# Designing an antibody against an ArsR/SmtB family metalloregulator

The target was a metalloregulator ArsR/SmtB family transcription factor from Gammaproteobacteria: MSPLTFYKSLADETRLLSLLLIATEQELCVCELMQALDESQPKISRHLAQLRKAGLLQDRRQGQWVFYRISQSLPQWMQQVLLDSLHNSQTYIAHSQQRLAQMGDRPTRNGKCC

The starting antibody Fv, with its heavy chain (HC) and light chain (LC) each numbered sequentially: VH: QITLKESGPTLVKPTQTLTLTCTVSGFTLTGYSVHWIRQPPGKALEWLGVILILGTTRYNAAFMSRLTITKDNSKNQVVLTMNNMDPVDTATYYCARPPGFKWYFDYWGQGTLVTVSS VL: DIQMTQSPSSLSASVGDRVTITCKASQDIENYLAWYQQKPGKAPKLLIYDATKLYTGVPDRFSGSGYGTDFTFTISSLQPEDIATYFCQQSYATPVTFGQGTKLEIK

All structures and effects on binding described here came from computational prediction, not from laboratory measurement.

Trial 1. HC G100F, in CDR-H3, was predicted to improve binding. Glycine, which has no side chain, had only grazed the target's Leu83. The phenylalanine ring settled against target Ala23, Leu82, Leu83 and Leu86, a hydrophobic patch formed by helices, while neighbouring HC Phe101 lost its contact with Leu83. Covering more of this nonpolar surface probably explained the gain, and the variant became the current lead.

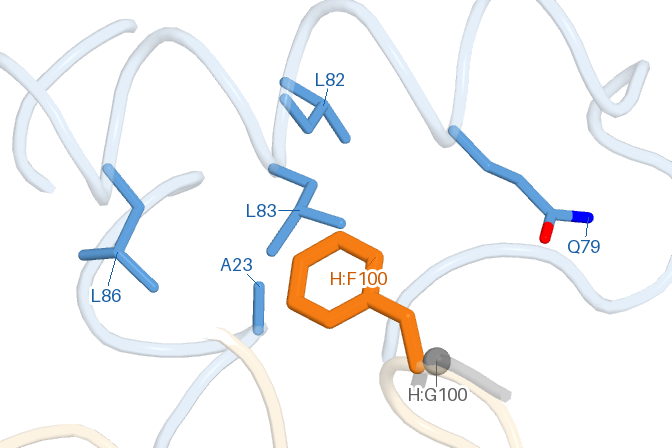
HC G100F, with the old residue in gray, the new one in orange, and target Ala23, Gln79, Leu82, Leu83 and Leu86 in blue. Here and below, any dashes link polar atoms that lie close in one sampled model; the discussion ignores those that don't recur across predictions.

Trial 2. Next door, HC F101L outperformed the current lead in silico and was kept. Phenylalanine had rested on target Ile70 and Gln79, and leucine held both contacts while adding Ala23. With a ring now at HC position 100, a smaller, branched side chain may have fitted the remaining space more comfortably.

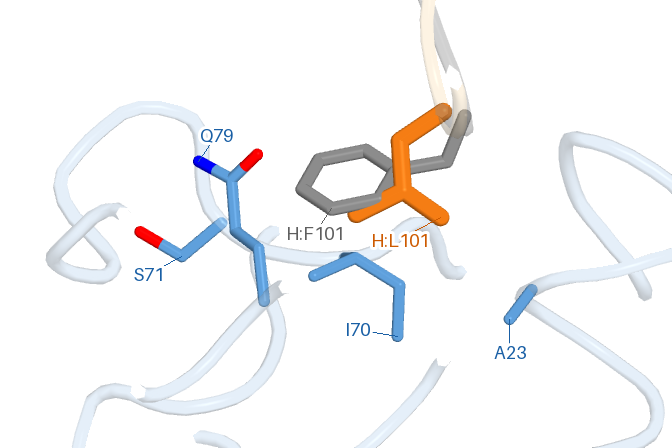
HC F101L beside target Ala23, Ile70, Ser71 and Gln79.

Trial 3. HC I53L, in CDR-H2, left predicted affinity about the same and was not adopted. Both isomers lay against the target's Thr24, suggesting that this contact was insensitive to where the side chain branched.

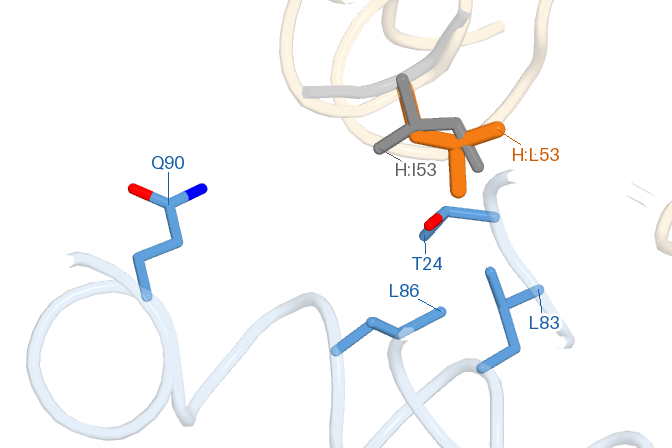
HC I53L with target Thr24, Leu83, Leu86 and Gln90.

Trial 4. The CDR-H1 mutation HC T30S came out level in the prediction. Threonine and serine each just brushed target His87 and Gln90, so the missing methyl group probably had contributed little. HC Phe100 picked up a contact with target Gln79 without evident benefit, and threonine stayed.

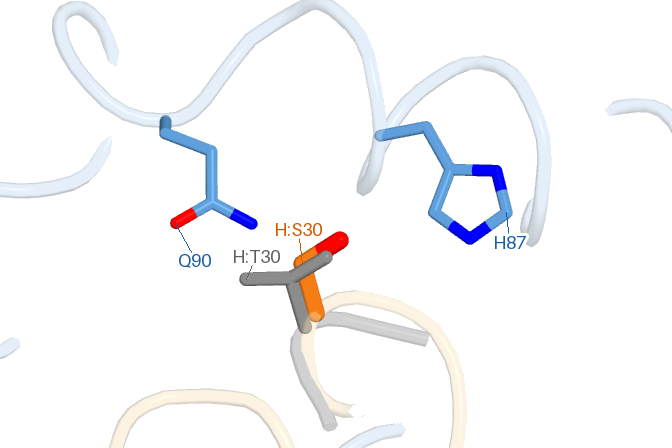
HC T30S near target His87 and Gln90.

Trial 5. Predicted affinity fell with HC L101D. Aspartate still met target Ala23 and Ile70 but lost leucine's contact with Gln79. Farther away, a hydrogen bond from HC Thr57 to target Asp105 disappeared, as did the contact between HC Arg58 and target Arg106. A carboxylate gives up favorable interactions with water when pressed against nonpolar side chains, a likely cost here. The current lead kept its leucine.

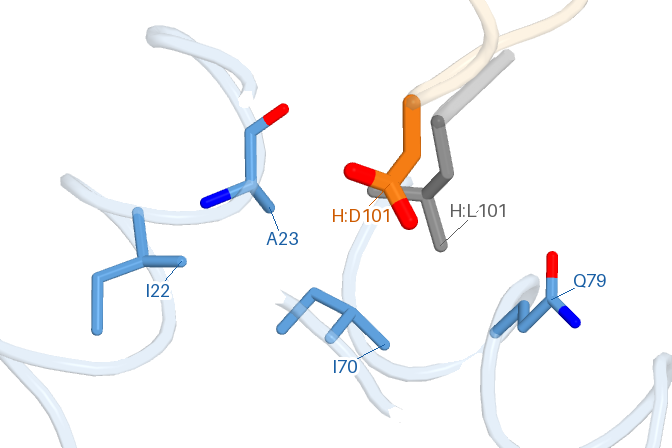
HC L101D among target Ile22, Ala23, Ile70 and Gln79.

Trial 6. LC N31G, in CDR-L1, made no clear difference to predicted binding and was set aside. Asparagine had formed a hydrogen bond with target Gln72, which glycine hardly reached. LC Asp50 bonded to that glutamine instead, and LC Glu30 to target Gln58, while HC Phe100 lost touch with target Ala23. The new polar contacts may have offset the losses.

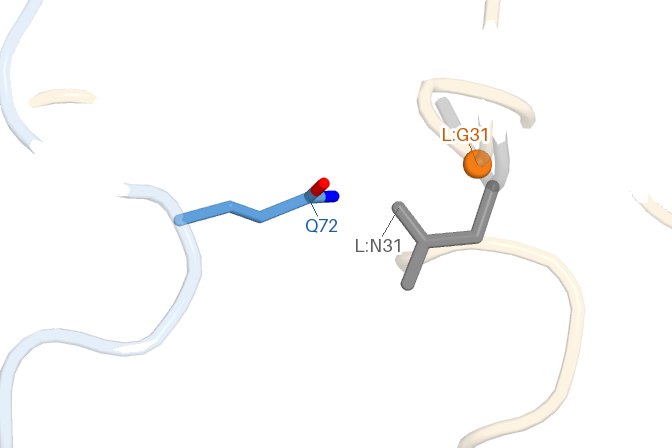
LC N31G next to target Gln72.

Trial 7. LC V96W, in CDR-L3, came out ahead in the prediction and joined the current lead. Valine had made no consistent contact with the target, and tryptophan only skimmed its Gln26. HC Arg58 also stopped resting against target Arg106, a residue of like charge. These small changes did not clearly explain the gain. Because this position usually lies where the two antibody chains meet, a larger side chain may have helped support the binding loops.

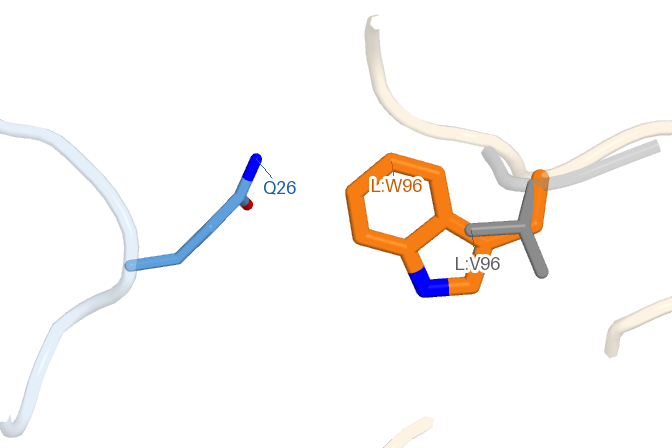
LC V96W with target Gln26.

Trial 8. HC G31A, in CDR-H1, performed on a par with the current lead in silico. Glycine had lightly touched target Leu83 and His87, and alanine grazed only Leu83. The added methyl group apparently found little surface to cover, and glycine was retained.

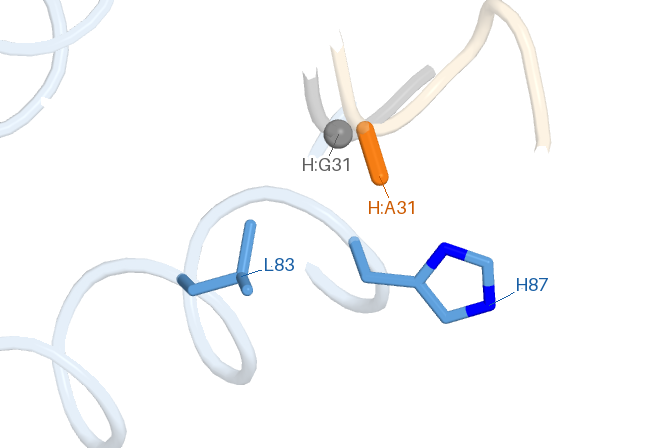
HC G31A near target Leu83 and His87.

Trial 9. Predicted affinity rose with HC P98V, in CDR-H3, and the mutation was carried forward. Neither residue made steady contact with the target, but the interface shifted elsewhere. HC Thr30 came to rest on target His87, and LC Tyr92 gained a backbone hydrogen bond with target Arg60. Meanwhile, HC Ile53 eased away from target Thr24, and HC Leu54 from target Ile93 and Gln97. Removing proline's backbone constraint may have let the loop settle differently, though the contacts alone left the reason open.

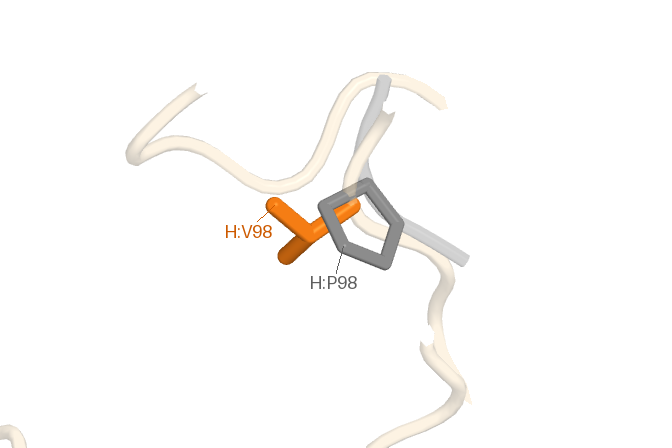
HC P98V, with no target residue close enough to be drawn.

Trial 10. HC W103F, also in CDR-H3, was predicted to be roughly neutral. Tryptophan had spanned target Gln26 and Arg69, whereas the smaller phenylalanine lay against Arg69 alone. The extra reach to Gln26 therefore seemed to count for little. Tryptophan remained in the current lead.

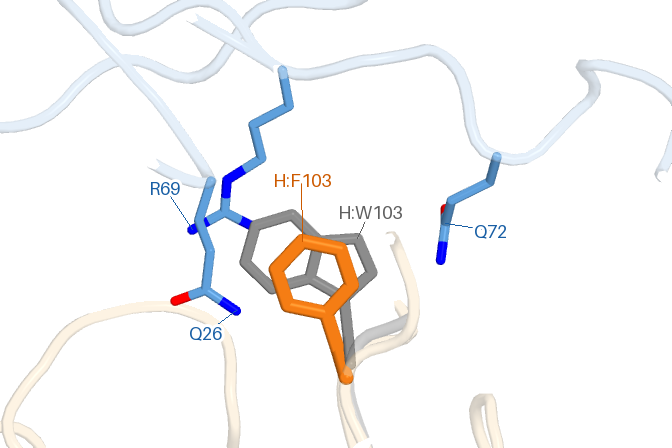
HC W103F beside target Gln26, Arg69 and Gln72.

Trial 11. With HC I53V, predicted affinity held steady, and the current lead stood. Isoleucine by now made only glancing contacts with target Thr24, Leu83 and Leu86, and valine made similarly faint ones with Leu83 and His87. Adjacent HC Leu54 traded target Thr24 for Leu86. Together with the earlier leucine variant, this suggested a loose fit that accepted several aliphatic shapes.

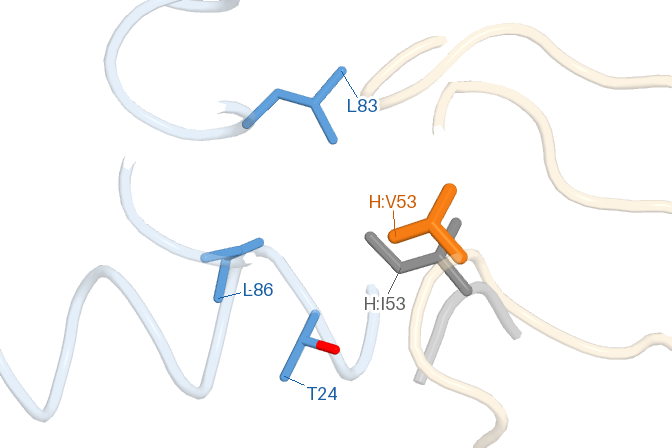
HC I53V with target Thr24, Leu83 and Leu86.

Trial 12. LC W96R roughly matched the current lead in the prediction and was not kept. Arginine turned tryptophan's faint contact with target Gln26 into a hydrogen bond, while the framework residue HC Met64 lost contact with target Pro107. Two large residues of very different chemistry thus did about equally well, hinting that size mattered more here than any particular bond.

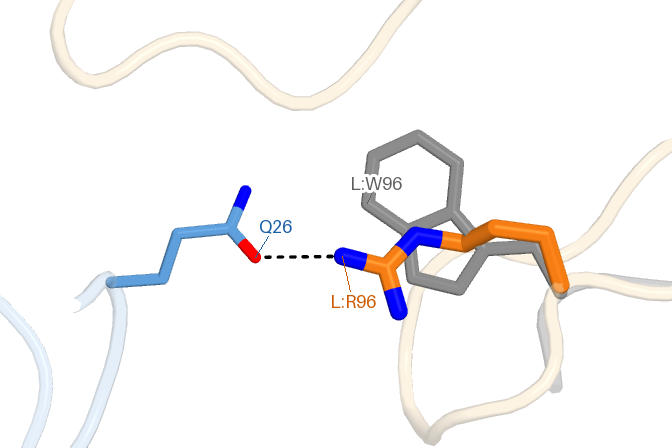
LC W96R next to target Gln26.

Trial 13. The CDR-H3 mutation HC K102Y had little effect on predicted binding. Lysine had formed hydrogen bonds with target Gln76 and Gln79, both on a helix. Tyrosine bonded only to Gln79 but also leaned against it. Exchanging one polar contact for some packing appeared to be an even trade, and lysine stayed.

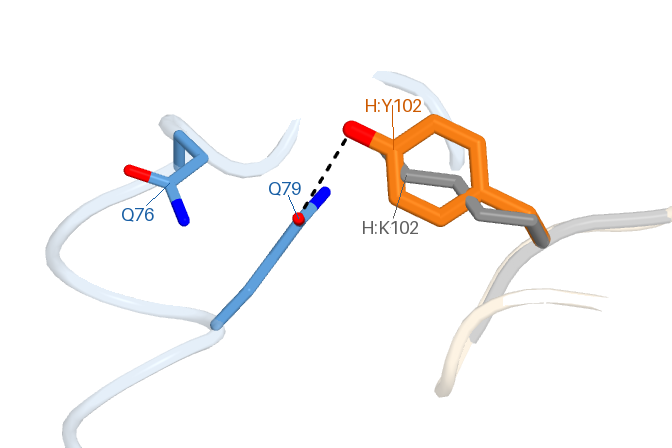
HC K102Y alongside target Gln76 and Gln79.

Trial 14. LC Q27D, in CDR-L1, came out about even in silico and was not adopted. Glutamine had made a hydrogen bond with target Gln62, while the shorter aspartate had no lasting target contact. Hydrogen bonds between flexible polar side chains often add little because water can replace either partner, which may have been the case here.

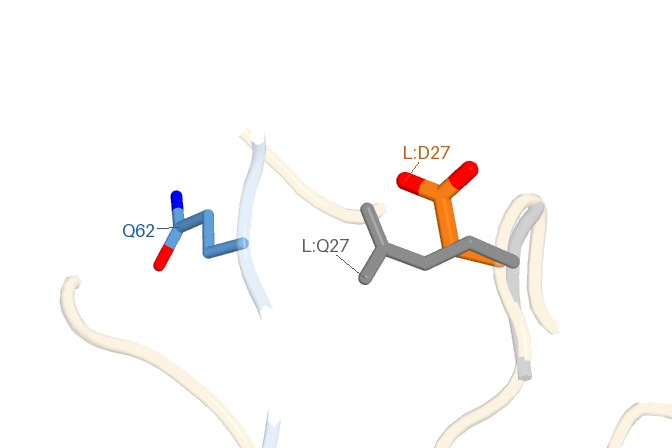
LC Q27D near target Gln62.

Trial 15. Predicted affinity was essentially unchanged by HC W103H. Where tryptophan had lain against target Gln26 and Arg69, histidine merely brushed Arg69 and Gln72, and LC Tyr92 lost its backbone hydrogen bond with target Arg60. As with phenylalanine, the large indole ring seemed dispensable, although the contacts did not explain why these losses cost so little. The current lead kept tryptophan.

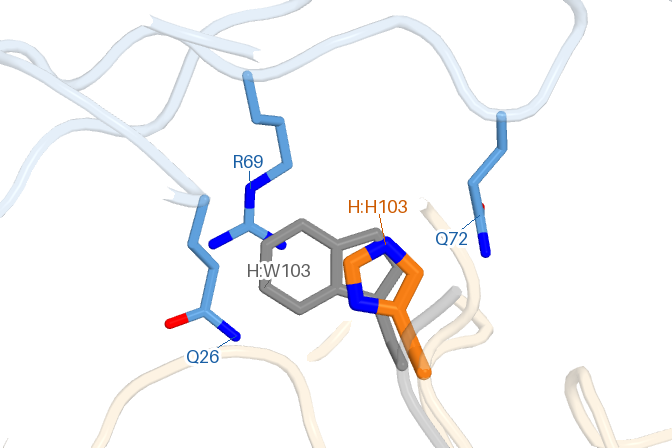
HC W103H with target Gln26, Arg69 and Gln72.

Trial 16. LC Q27H finished level with the current lead in the prediction, so glutamine remained. Although histidine can form hydrogen bonds, it neither preserved the one to target Gln62 nor found another steady partner. That bond again appeared to be worth little.

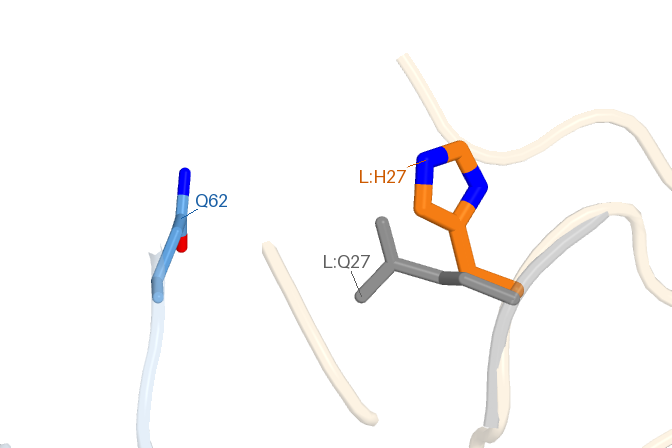
LC Q27H beside target Gln62.

Trial 17. HC L101Y underperformed in silico and was dropped. Tyrosine kept leucine's contacts with target Ile70 and Gln79 and even added a hydrogen bond to Gln79, but it lost Ala23. HC Met64 also parted from target Asp105. Phenylalanine had likewise missed Ala23 just before leucine replaced it, so the site probably suited a compact aliphatic group better than an aromatic ring.

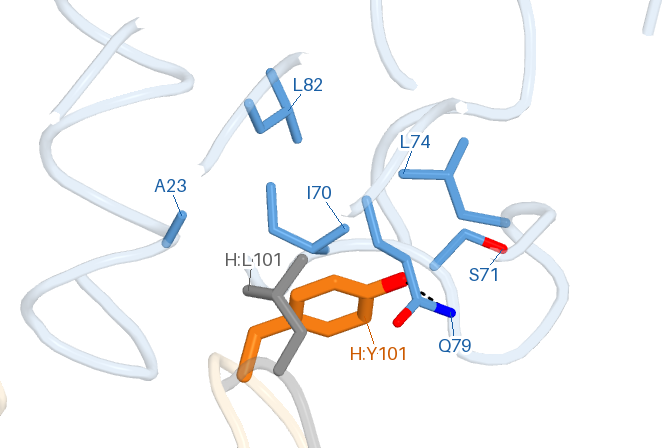
HC L101Y among target Ala23, Ile70, Ser71, Leu74, Gln79 and Leu82.

Trial 18. LC Q27L was predicted neither to improve nor to impair binding appreciably, and was left out. Leucine's side chain could not form the hydrogen bond with target Gln62 and made no stable target contact. Acidic, polar and hydrophobic replacements had all fared alike, suggesting that this position contributed little.

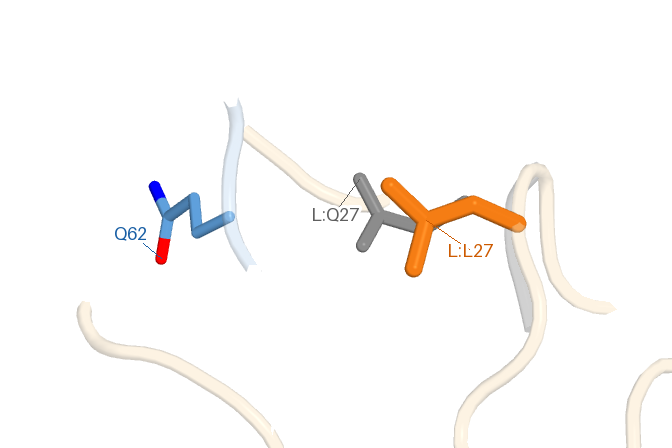
LC Q27L with target Gln62.

The best design overall came from trial 9 and combined HC G100F, HC F101L, LC V96W and HC P98V. It came out far ahead of the start in the prediction, and its interface was modelled with confidence.

Its sequence was: VH: QITLKESGPTLVKPTQTLTLTCTVSGFTLTGYSVHWIRQPPGKALEWLGVILILGTTRYNAAFMSRLTITKDNSKNQVVLTMNNMDPVDTATYYCARVPFLKWYFDYWGQGTLVTVSS VL: DIQMTQSPSSLSASVGDRVTITCKASQDIENYLAWYQQKPGKAPKLLIYDATKLYTGVPDRFSGSGYGTDFTFTISSLQPEDIATYFCQQSYATPWTFGQGTKLEIK

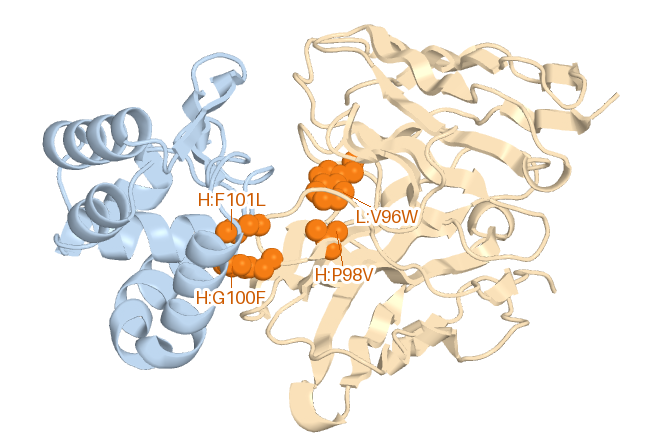
The final complex, with the target in pale blue, the antibody in pale orange, and side chains that differ from the start as orange spheres.

For this target, the predictions favored a hydrophobic pair in CDR-H3. Phenylalanine at HC position 100 covered target Ala23, Leu82, Leu83 and Leu86, while leucine at HC position 101 fitted against target Ala23, Ile70 and Gln79. They also favored valine over proline at HC position 98 and a large side chain, tryptophan or arginine, at LC position 96, possibly through effects on loop shape.

A more polar set of contacts surrounded that pair in the final model. HC Arg58 formed a salt bridge with target Glu25, HC Thr56 added a hydrogen bond to it, and HC Leu52 and Leu54 lay along target Thr24 to Gln26. LC Tyr32 and Tyr92 between them engaged the target's strands at Gln58, Arg60 and Arg69. None of these antibody residues was mutated, so their individual worth remained untested. HC positions 30, 31, 53, 102 and 103 and LC positions 27 and 31 tolerated the substitutions tried, even when a hydrogen bond was lost.

The predictions argued against leaving HC position 100 without a side chain, and against putting an acidic residue or an aromatic ring at HC position 101 beside Phe100. On this part of the target, they favored a well-fitting nonpolar side chain over a bulkier one offering an extra hydrogen bond.